Biochemist: Which surface does this nanobody cover on its target, a DUF7344 domain-containing protein from Haloferax?

The target sequence is: MVAAAPPRLDEAFDALGNVHRRRLLMGLRRRRRARLDAATRDAAGGGGRDRDRLKVELFHVHLPKLADAGFVEWNRRRGSVACGPRFDEIEPLLRFLDEDAGELSAGGCD

The starting nanobody is: EVQLVESGGGVVQPGGSLRLSCVASRIIVSDSGMAWYRQTPGNQRDWLATILSNGNLVYADSVKGRFTVSRDNAKNTVYLQMNSLRPEDTALYYCRDLKYNYWGQGTLVTVSS

Modelled complex:
């Protein structure tokens, strides 16, 4: 099949359109690989009382979505998530978001 | 081997209610998380709800307030109560065991005239 692929930007914006997915991907940018519990902590950003709900949503919705797009490698059996084969396609956007957030909150990047 | 058998599907008018059942064998539903999904032709299965082994309930936003999951440990059965049904709820409904990752064969729900 030779097709005009959908714009990669649309895929990237879809992946980054949720705060928990953005936080998870930002965590993987540094770690390269994480167990589900660590990925959940990254995705939560510090909130503790909804951890079980977020973990269920990561398992059923977010990780499958990111894996289908190739941005992560999700191994449900081992409970591990890693940068996927297409991670480099969104990494510049992740870097931009990290730098922009730091600039907007100069004290927030401590 | 683990078997999950869904039942309770059928044809119902918009605004109606149905209760789906998922009877499990060779696993204990209280020892496994159990989840409900649905699928329309040509689409991926959509997650609807999960009951964790500890009894905690998590719902997708699309069905929160209309669908309720419950469990009867004595009958080794998980239920999906569906209220205020809409034509968009027409789909094949599956239960899924989260410990061993088995799926049922599905039960068809049609919401139509």
């Amino acid at each position: 099949m030779v097709a005009a692929a959908p714009p990669r930007l649309d895929e990237a914006f879809d992946a980054l359109g949720n705060v928990h997915r953005r936080r998870l991907l930002m965590g993987l940018r540094r770690r390269r690989r994480a167990r589900l519990d660590a990925a959940t902590r990254d995705a939560a950003g510090g909130g503790g009382r909804d951890r079980d709900r977020l973990k269920v949503e990561l398992f059923h919705v977010h990780l499958p979505k990111l894996a289908d797009a190739g941005f992560v490698e999700w191994n449900r059996r081992r409970g591990s998530v890693a940068c996927g084969p297409r991670f480099d396609e969104i990494e510049p956007l992740l870097r931009f978001l990290d730098e922009d957030a730091g600039e907007l909150s100069a004290g927030g990047c401590d | 081997e683990v078997q999950l058998v869904e039942s309770g599907g059928g044809v119902v008018q918009p605004g109606g209610s149905l209760r789906l059942s998922c009877v499990a064998s060779r696993i204990i539903v209280s020892d496994s998380g159990m989840a409900w999904y649905r699928q329309t032709p040509g689409n991926q299965r959509d997650w609807l709800a999960t009951i964790l082994s500890n009894g905690n309930l998590v719902y997708a936003d699309s069905v929160k307030g209309r669908f309720t999951v419950s469990r009867d440990n004595a009958k080794n059965t998980v239920y999906l109560q569906m209220n205020s049904l809409r034509p968009e709820d027409t789909a094949l409904y599956y239960c899924r065991d989260l410990k061993y990752n088995y799926w049922g064969q599905g039960t068809l729900v049609t919401v139509s005239s």

Structural biologist: Mainly a helical stretch including target R53, V56, F59 and H60, plus target R76 in a loop. Every structure and binding outcome here is computed, with nothing measured. Numbering runs sequentially along each chain, without an antibody scheme.

Biochemist: The start is our incumbent, the design to beat. What's the verdict on L98->N/Y100->R/N101->L in CDR3? Binder L98 touches target F59 and H60 and hydrogen-bonds through backbone to target R76. Binder N101 also meets R76, while Y100 has no steady partner.

Structural biologist: Unfavourable, with weaker predicted binding. The variant has no reliable placement, so contacts can't explain why.

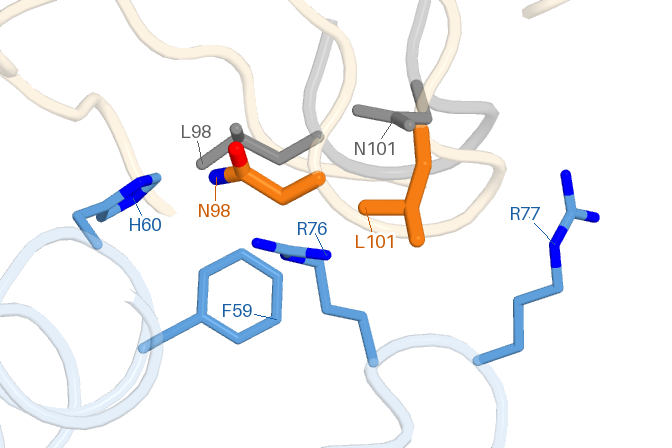
Swaps L98->N/N101->L with target F59, H60, R76 and R77, showing old side chains in gray, new ones in orange and target residues in blue. The close-ups each come from a single predicted structure, whose polar contacts are dashed; only those that persist from model to model count as bonds in the text.

Biochemist: Does R96->K improve recognition? This CDR3 arginine sits near target R76, another positive charge.

Structural biologist: No, predicted recognition worsens, and the pose becomes uncertain. Lysine keeps the charge but lacks arginine's broad, flat tip, which may matter here.

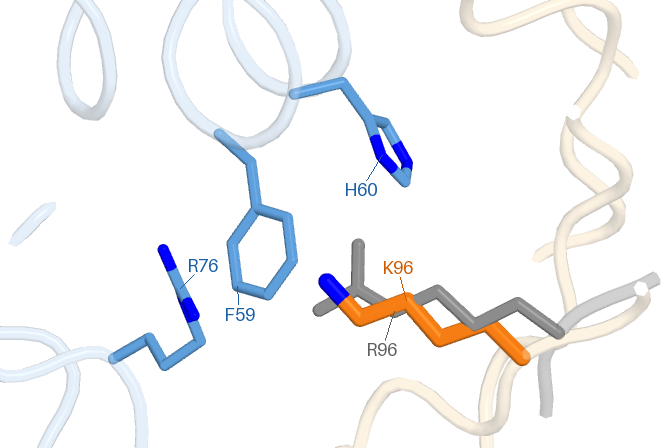
Swap R96->K with target F59, H60 and R76.

Biochemist: Up, down, or flat after T50->S/Y59->S/R96->M? In CDR2, T50 touches target V56 and hydrogen-bonds to target H60, and Y59 makes a backbone hydrogen bond to target R53.

Structural biologist: Down, in the prediction. Both bonds survive and binder M96 meets target F59, but framework W47 loses target E57 and V61, and position 50 loses V56. Lost packing may outweigh the relief from repulsion.

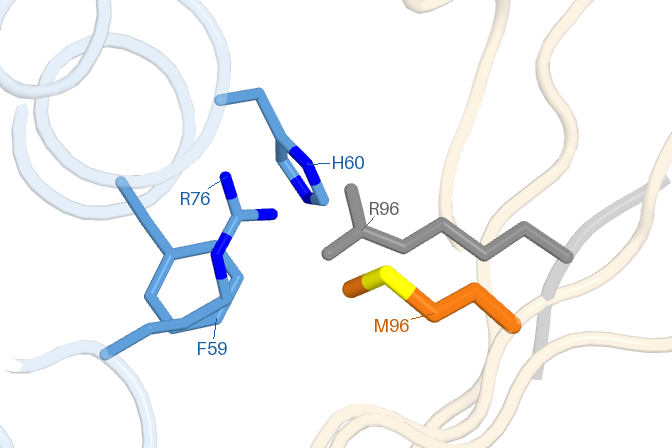
Swap R96->M with target F59, H60 and R76.

Biochemist: Characterise the effect of L52->F/L98->F/N101->W. Besides those two CDR3 contacts, it changes CDR2's L52, which rests against target V56.

Structural biologist: Very unfavourable: modelled binding suffers badly, with no dependable pose. Three larger rings may be too much to accommodate.

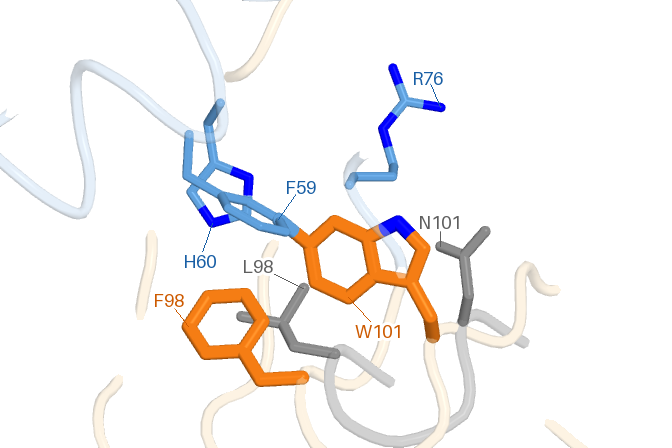
Swaps L98->F/N101->W with target F59, H60 and R76.

Biochemist: What's the verdict on V58->L/L98->N/N101->D? V58, in CDR2, lies against target R53 and V56.

Structural biologist: Unfavourable, with much weaker predicted binding. No convincing complex emerges, and I can't separate the three swaps.

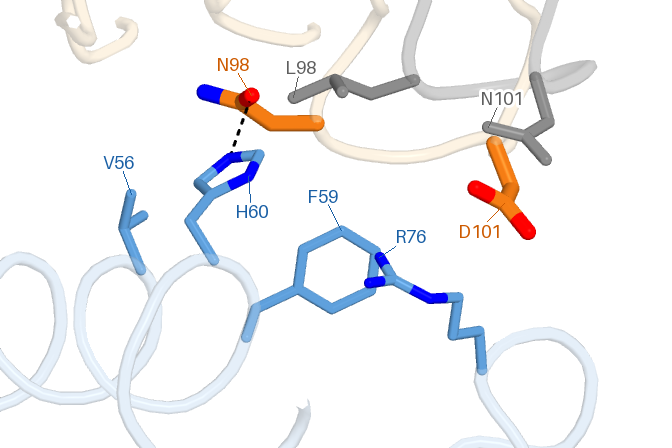
Swaps L98->N/N101->D with target V56, F59, H60 and R76.

Biochemist: Does A35->I/T50->H/N101->S improve recognition? A35, in CDR1, just grazes target H60, the partner of binder T50.

Structural biologist: No, predicted recognition worsens greatly. The placement is unreliable, though two larger side chains could plausibly crowd that histidine.

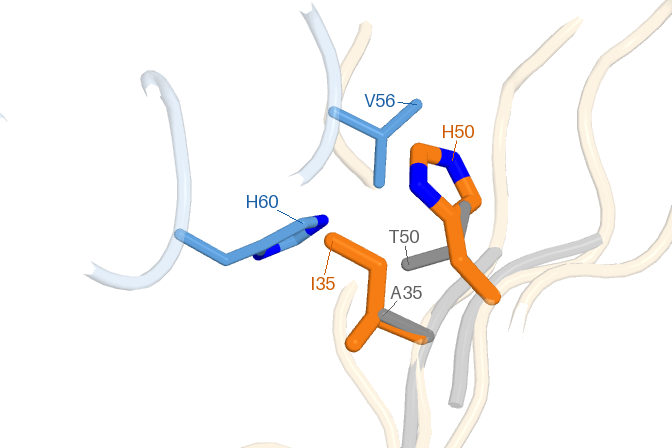
Swaps A35->I/T50->H overlaid on the incumbent's pose, with target V56 and H60.

Biochemist: Up, down, or flat after V58->P/L98->I/N101->R? The first two old residues touch the target helix, the third its loop.

Structural biologist: Far down, computationally, with no settled pose. Proline might distort the binder's backbone, and arginine might repel target R76.

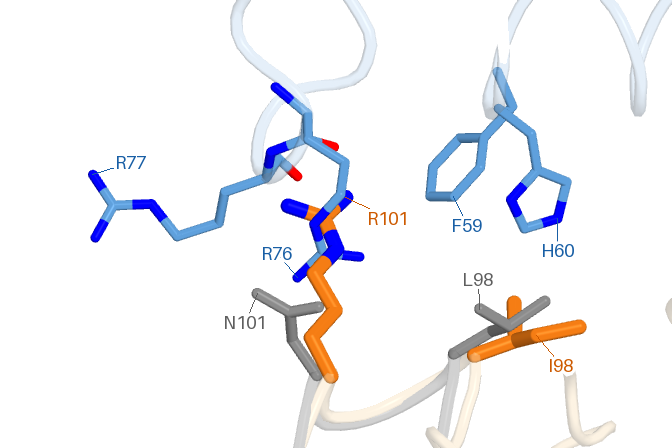
Swaps L98->I/N101->R overlaid on the incumbent's pose, with target F59, H60, R76 and R77.

Biochemist: Characterise I28->P/V58->F/Y100->R. Of these, only V58 has steady contacts, with target R53 and V56.

Structural biologist: Favourable: predicted binding improves, and all three swaps enter the incumbent. Binder F58 keeps both contacts and reaches target D52, while P28 and R100 have no steady partners. The ring's wider coverage probably helps, despite binder W47 losing target E57, but no variant isolates it.

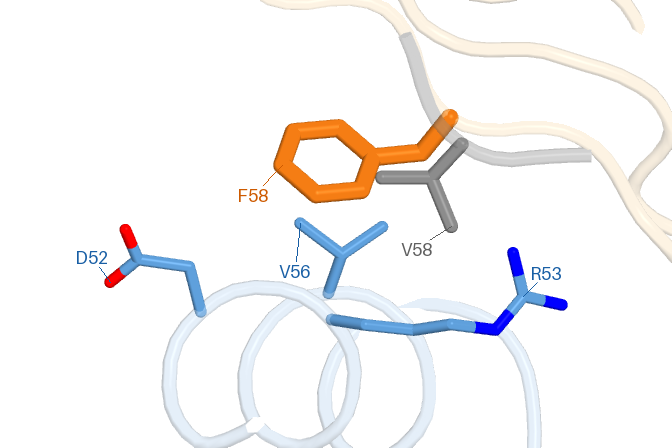
Swap V58->F with target D52, R53 and V56.

Biochemist: What's the verdict on R96->E? In this incumbent, R96 leans on target F59 and remains near target R76.

Structural biologist: Unfavourable, with far weaker predicted binding. Glutamate forms a salt bridge with R76 but gives up F59. Covering that aromatic ring seems to matter more than pairing charges.

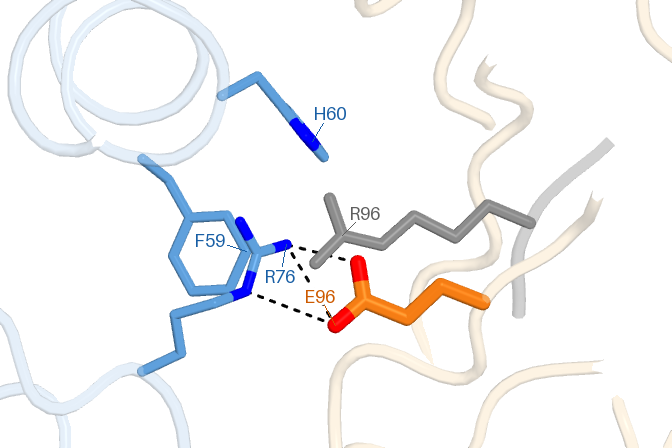
Swap R96->E with target F59, H60 and R76.

Biochemist: Does F58->Y/Y59->F/N101->G improve recognition? Binder F58 covers target D52, R53 and V56, Y59 bonds to R53, and N101 now only brushes target R76.

Structural biologist: No, modelled recognition worsens sharply. Without a trustworthy pose, I can't tell whether the hydroxyl changes or the flexible glycine are responsible.

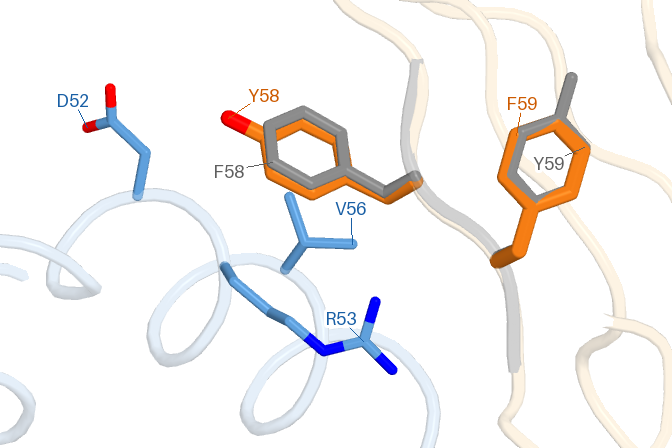
Swaps F58->Y/Y59->F overlaid on the incumbent's pose, with target D52, R53 and V56.

Biochemist: Up, down, or flat after Y59->I/R96->K/L98->G? Binder R96 and L98 both touch target F59, and L98 also meets target H60.

Structural biologist: Steeply down, by prediction, and the docking is uncertain. Glycine removes a side chain from that aromatic patch, and lysine was already unfavourable alone.

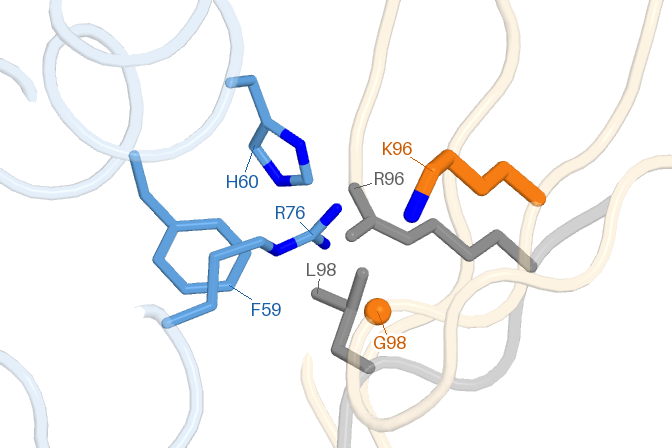
Swaps R96->K/L98->G with target F59, H60 and R76.

Biochemist: Characterise Y59->R/R96->F/N101->L. The old residues meet target R53, F59 and, faintly, R76, respectively.

Structural biologist: Favourable: computed binding improves, making this the incumbent. Binder R59 keeps the backbone bond, F96 contacts target F59, and L101 lies along target R76 and R77. Plausibly, phenylalanine preserves packing without repulsion while leucine suits the arginines' hydrocarbon stems, though their separate contributions are unknown.

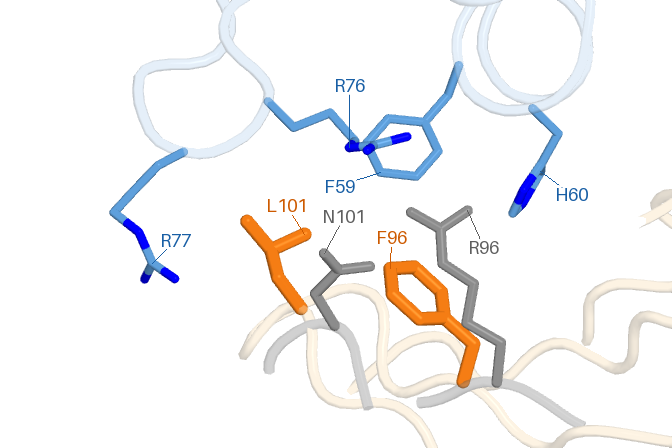
Swaps R96->F/N101->L with target F59, H60, R76 and R77.

Biochemist: What's the verdict on T50->I/N56->L/L101->T? Binder T50 bonds to target H60, N56 skims target D52, and L101 covers the loop arginines.

Structural biologist: Unfavourable, with much weaker binding expected and no clear pose. Isoleucine can't make threonine's hydrogen bond, which may be part of the cost.

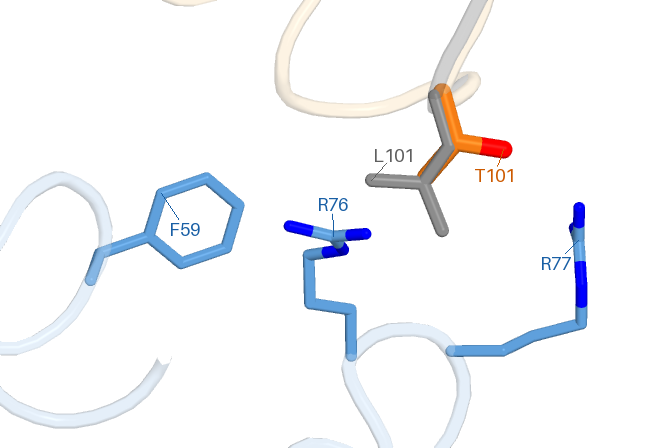
Swap L101->T overlaid on the incumbent's pose, with target F59, R76 and R77.

Biochemist: Does A35->S/R59->D/L101->H improve recognition? Binder A35 hardly reaches target H60, R59 bonds to target R53, and L101 meets the loop.

Structural biologist: No, predicted recognition worsens. Serine adds a hydrogen bond to H60 and the other two positions keep their partners, so the contacts don't explain the decline.

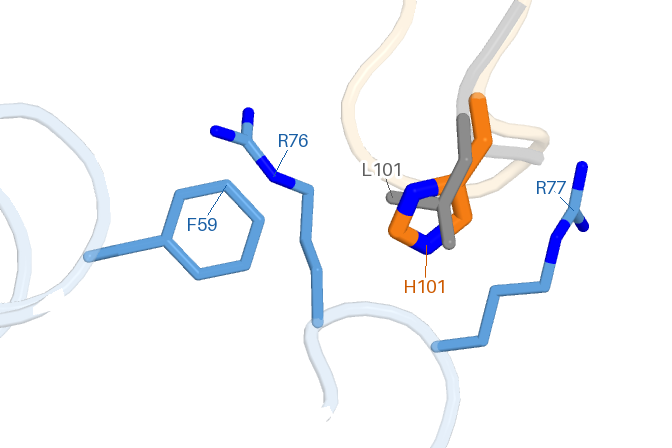
Swap L101->H with target F59, R76 and R77.

Biochemist: Up, down, or flat after K99->E? This CDR3 lysine has no consistent target contact.

Structural biologist: About flat in the prediction, so the incumbent stays. Glutamate finds no partner either, which probably explains why reversing the charge matters little.

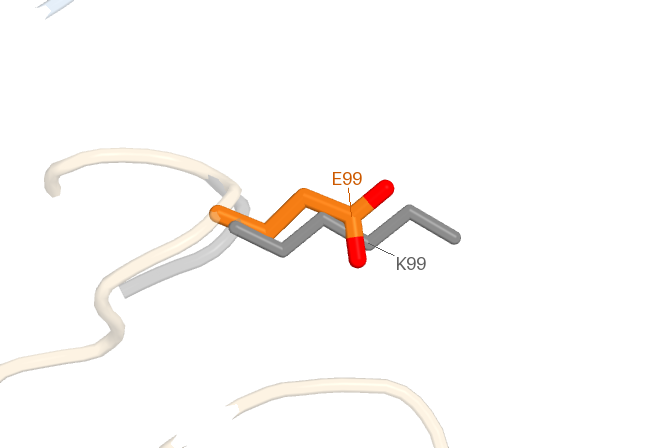
Swap K99->E, with no target residue close enough to draw.

Biochemist: Characterise L52->K/F58->M/L101->E. Binder L52 now only grazes target V56, while F58 sits on the helix and L101 on the loop.

Structural biologist: Very unfavourable: predicted binding suffers greatly, leaving no credible placement. Losing the ring and replacing two leucines with charged residues may remove too much nonpolar surface.

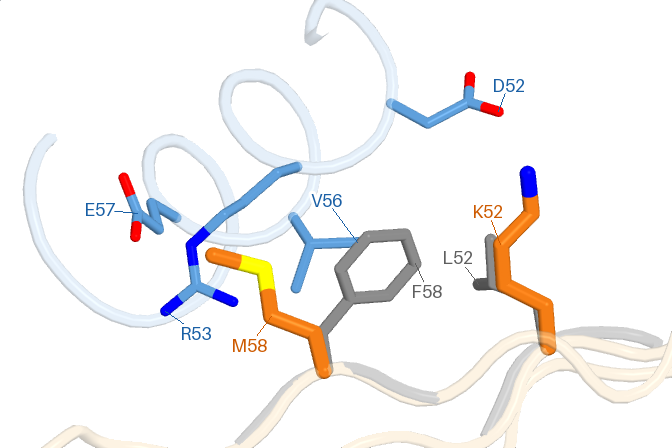
Swaps L52->K/F58->M overlaid on the incumbent's pose, with target D52, R53, V56 and E57.

Biochemist: What's the verdict on L98->N alone? The leucine rests against target F59 and H60.

Structural biologist: Favourable: predicted binding improves, and the swap is kept. Asparagine still touches F59 and now hydrogen-bonds to H60, so its amide probably suits the polar histidine better. It appeared in two losing variants, but with other swaps and on the starting background.

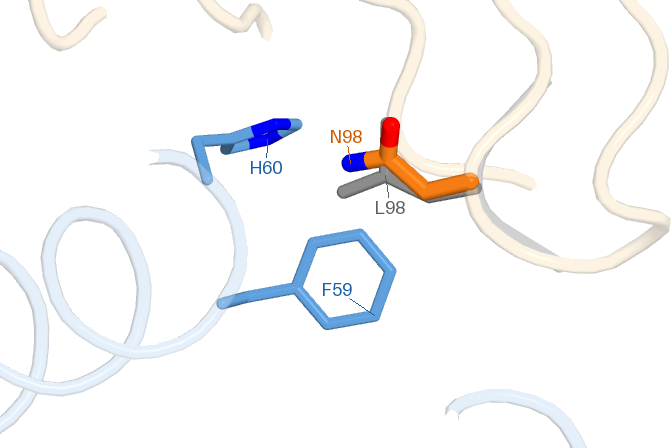
Swap L98->N with target F59 and H60.

Biochemist: Which design comes out best overall?

Structural biologist: The one carrying I28->P/V58->F/Y59->R/R96->F/L98->N/Y100->R/N101->L. It is predicted to bind far better than the start, with moderate confidence in its interface.

Its sequence is: EVQLVESGGGVVQPGGSLRLSCVASRIPVSDSGMAWYRQTPGNQRDWLATILSNGNLFRADSVKGRFTVSRDNAKNTVYLQMNSLRPEDTALYYCFDNKRLYWGQGTLVTVSS

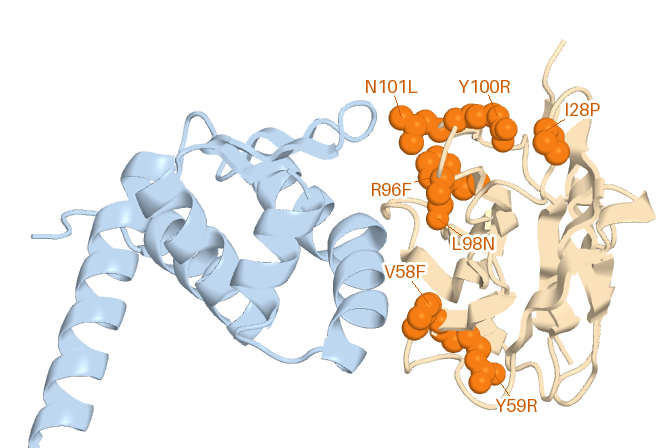
The whole final complex, with the target pale blue, the binder pale orange and side chains that differ from the start as orange spheres.

Biochemist: So what does this target want from a binder?

Structural biologist: The predictions favour hydrogen-bonding partners around target H60, supplied by binder Y37, T50 and N98. Around those, they favour nonpolar packing: binder W47 and F58 over target V56, F96 against target F59, and L101 along target R76 and R77. The swaps at 58, 96 and 101 only won in combinations, so those preferences are less certain.

Framework D61 forms a salt bridge with target R53, and framework Q44 hydrogen-bonds to target D68. Binder position 59 holds R53 through a backbone bond that several side chains preserve.

The predictions argue against lysine or glutamate at binder 96 and, more tentatively, against bulk at 35 and 50 or giving up phenylalanine at 58. An extra salt bridge or hydrogen bond is not enough by itself, so they favour adding polar contacts while keeping target F59 covered.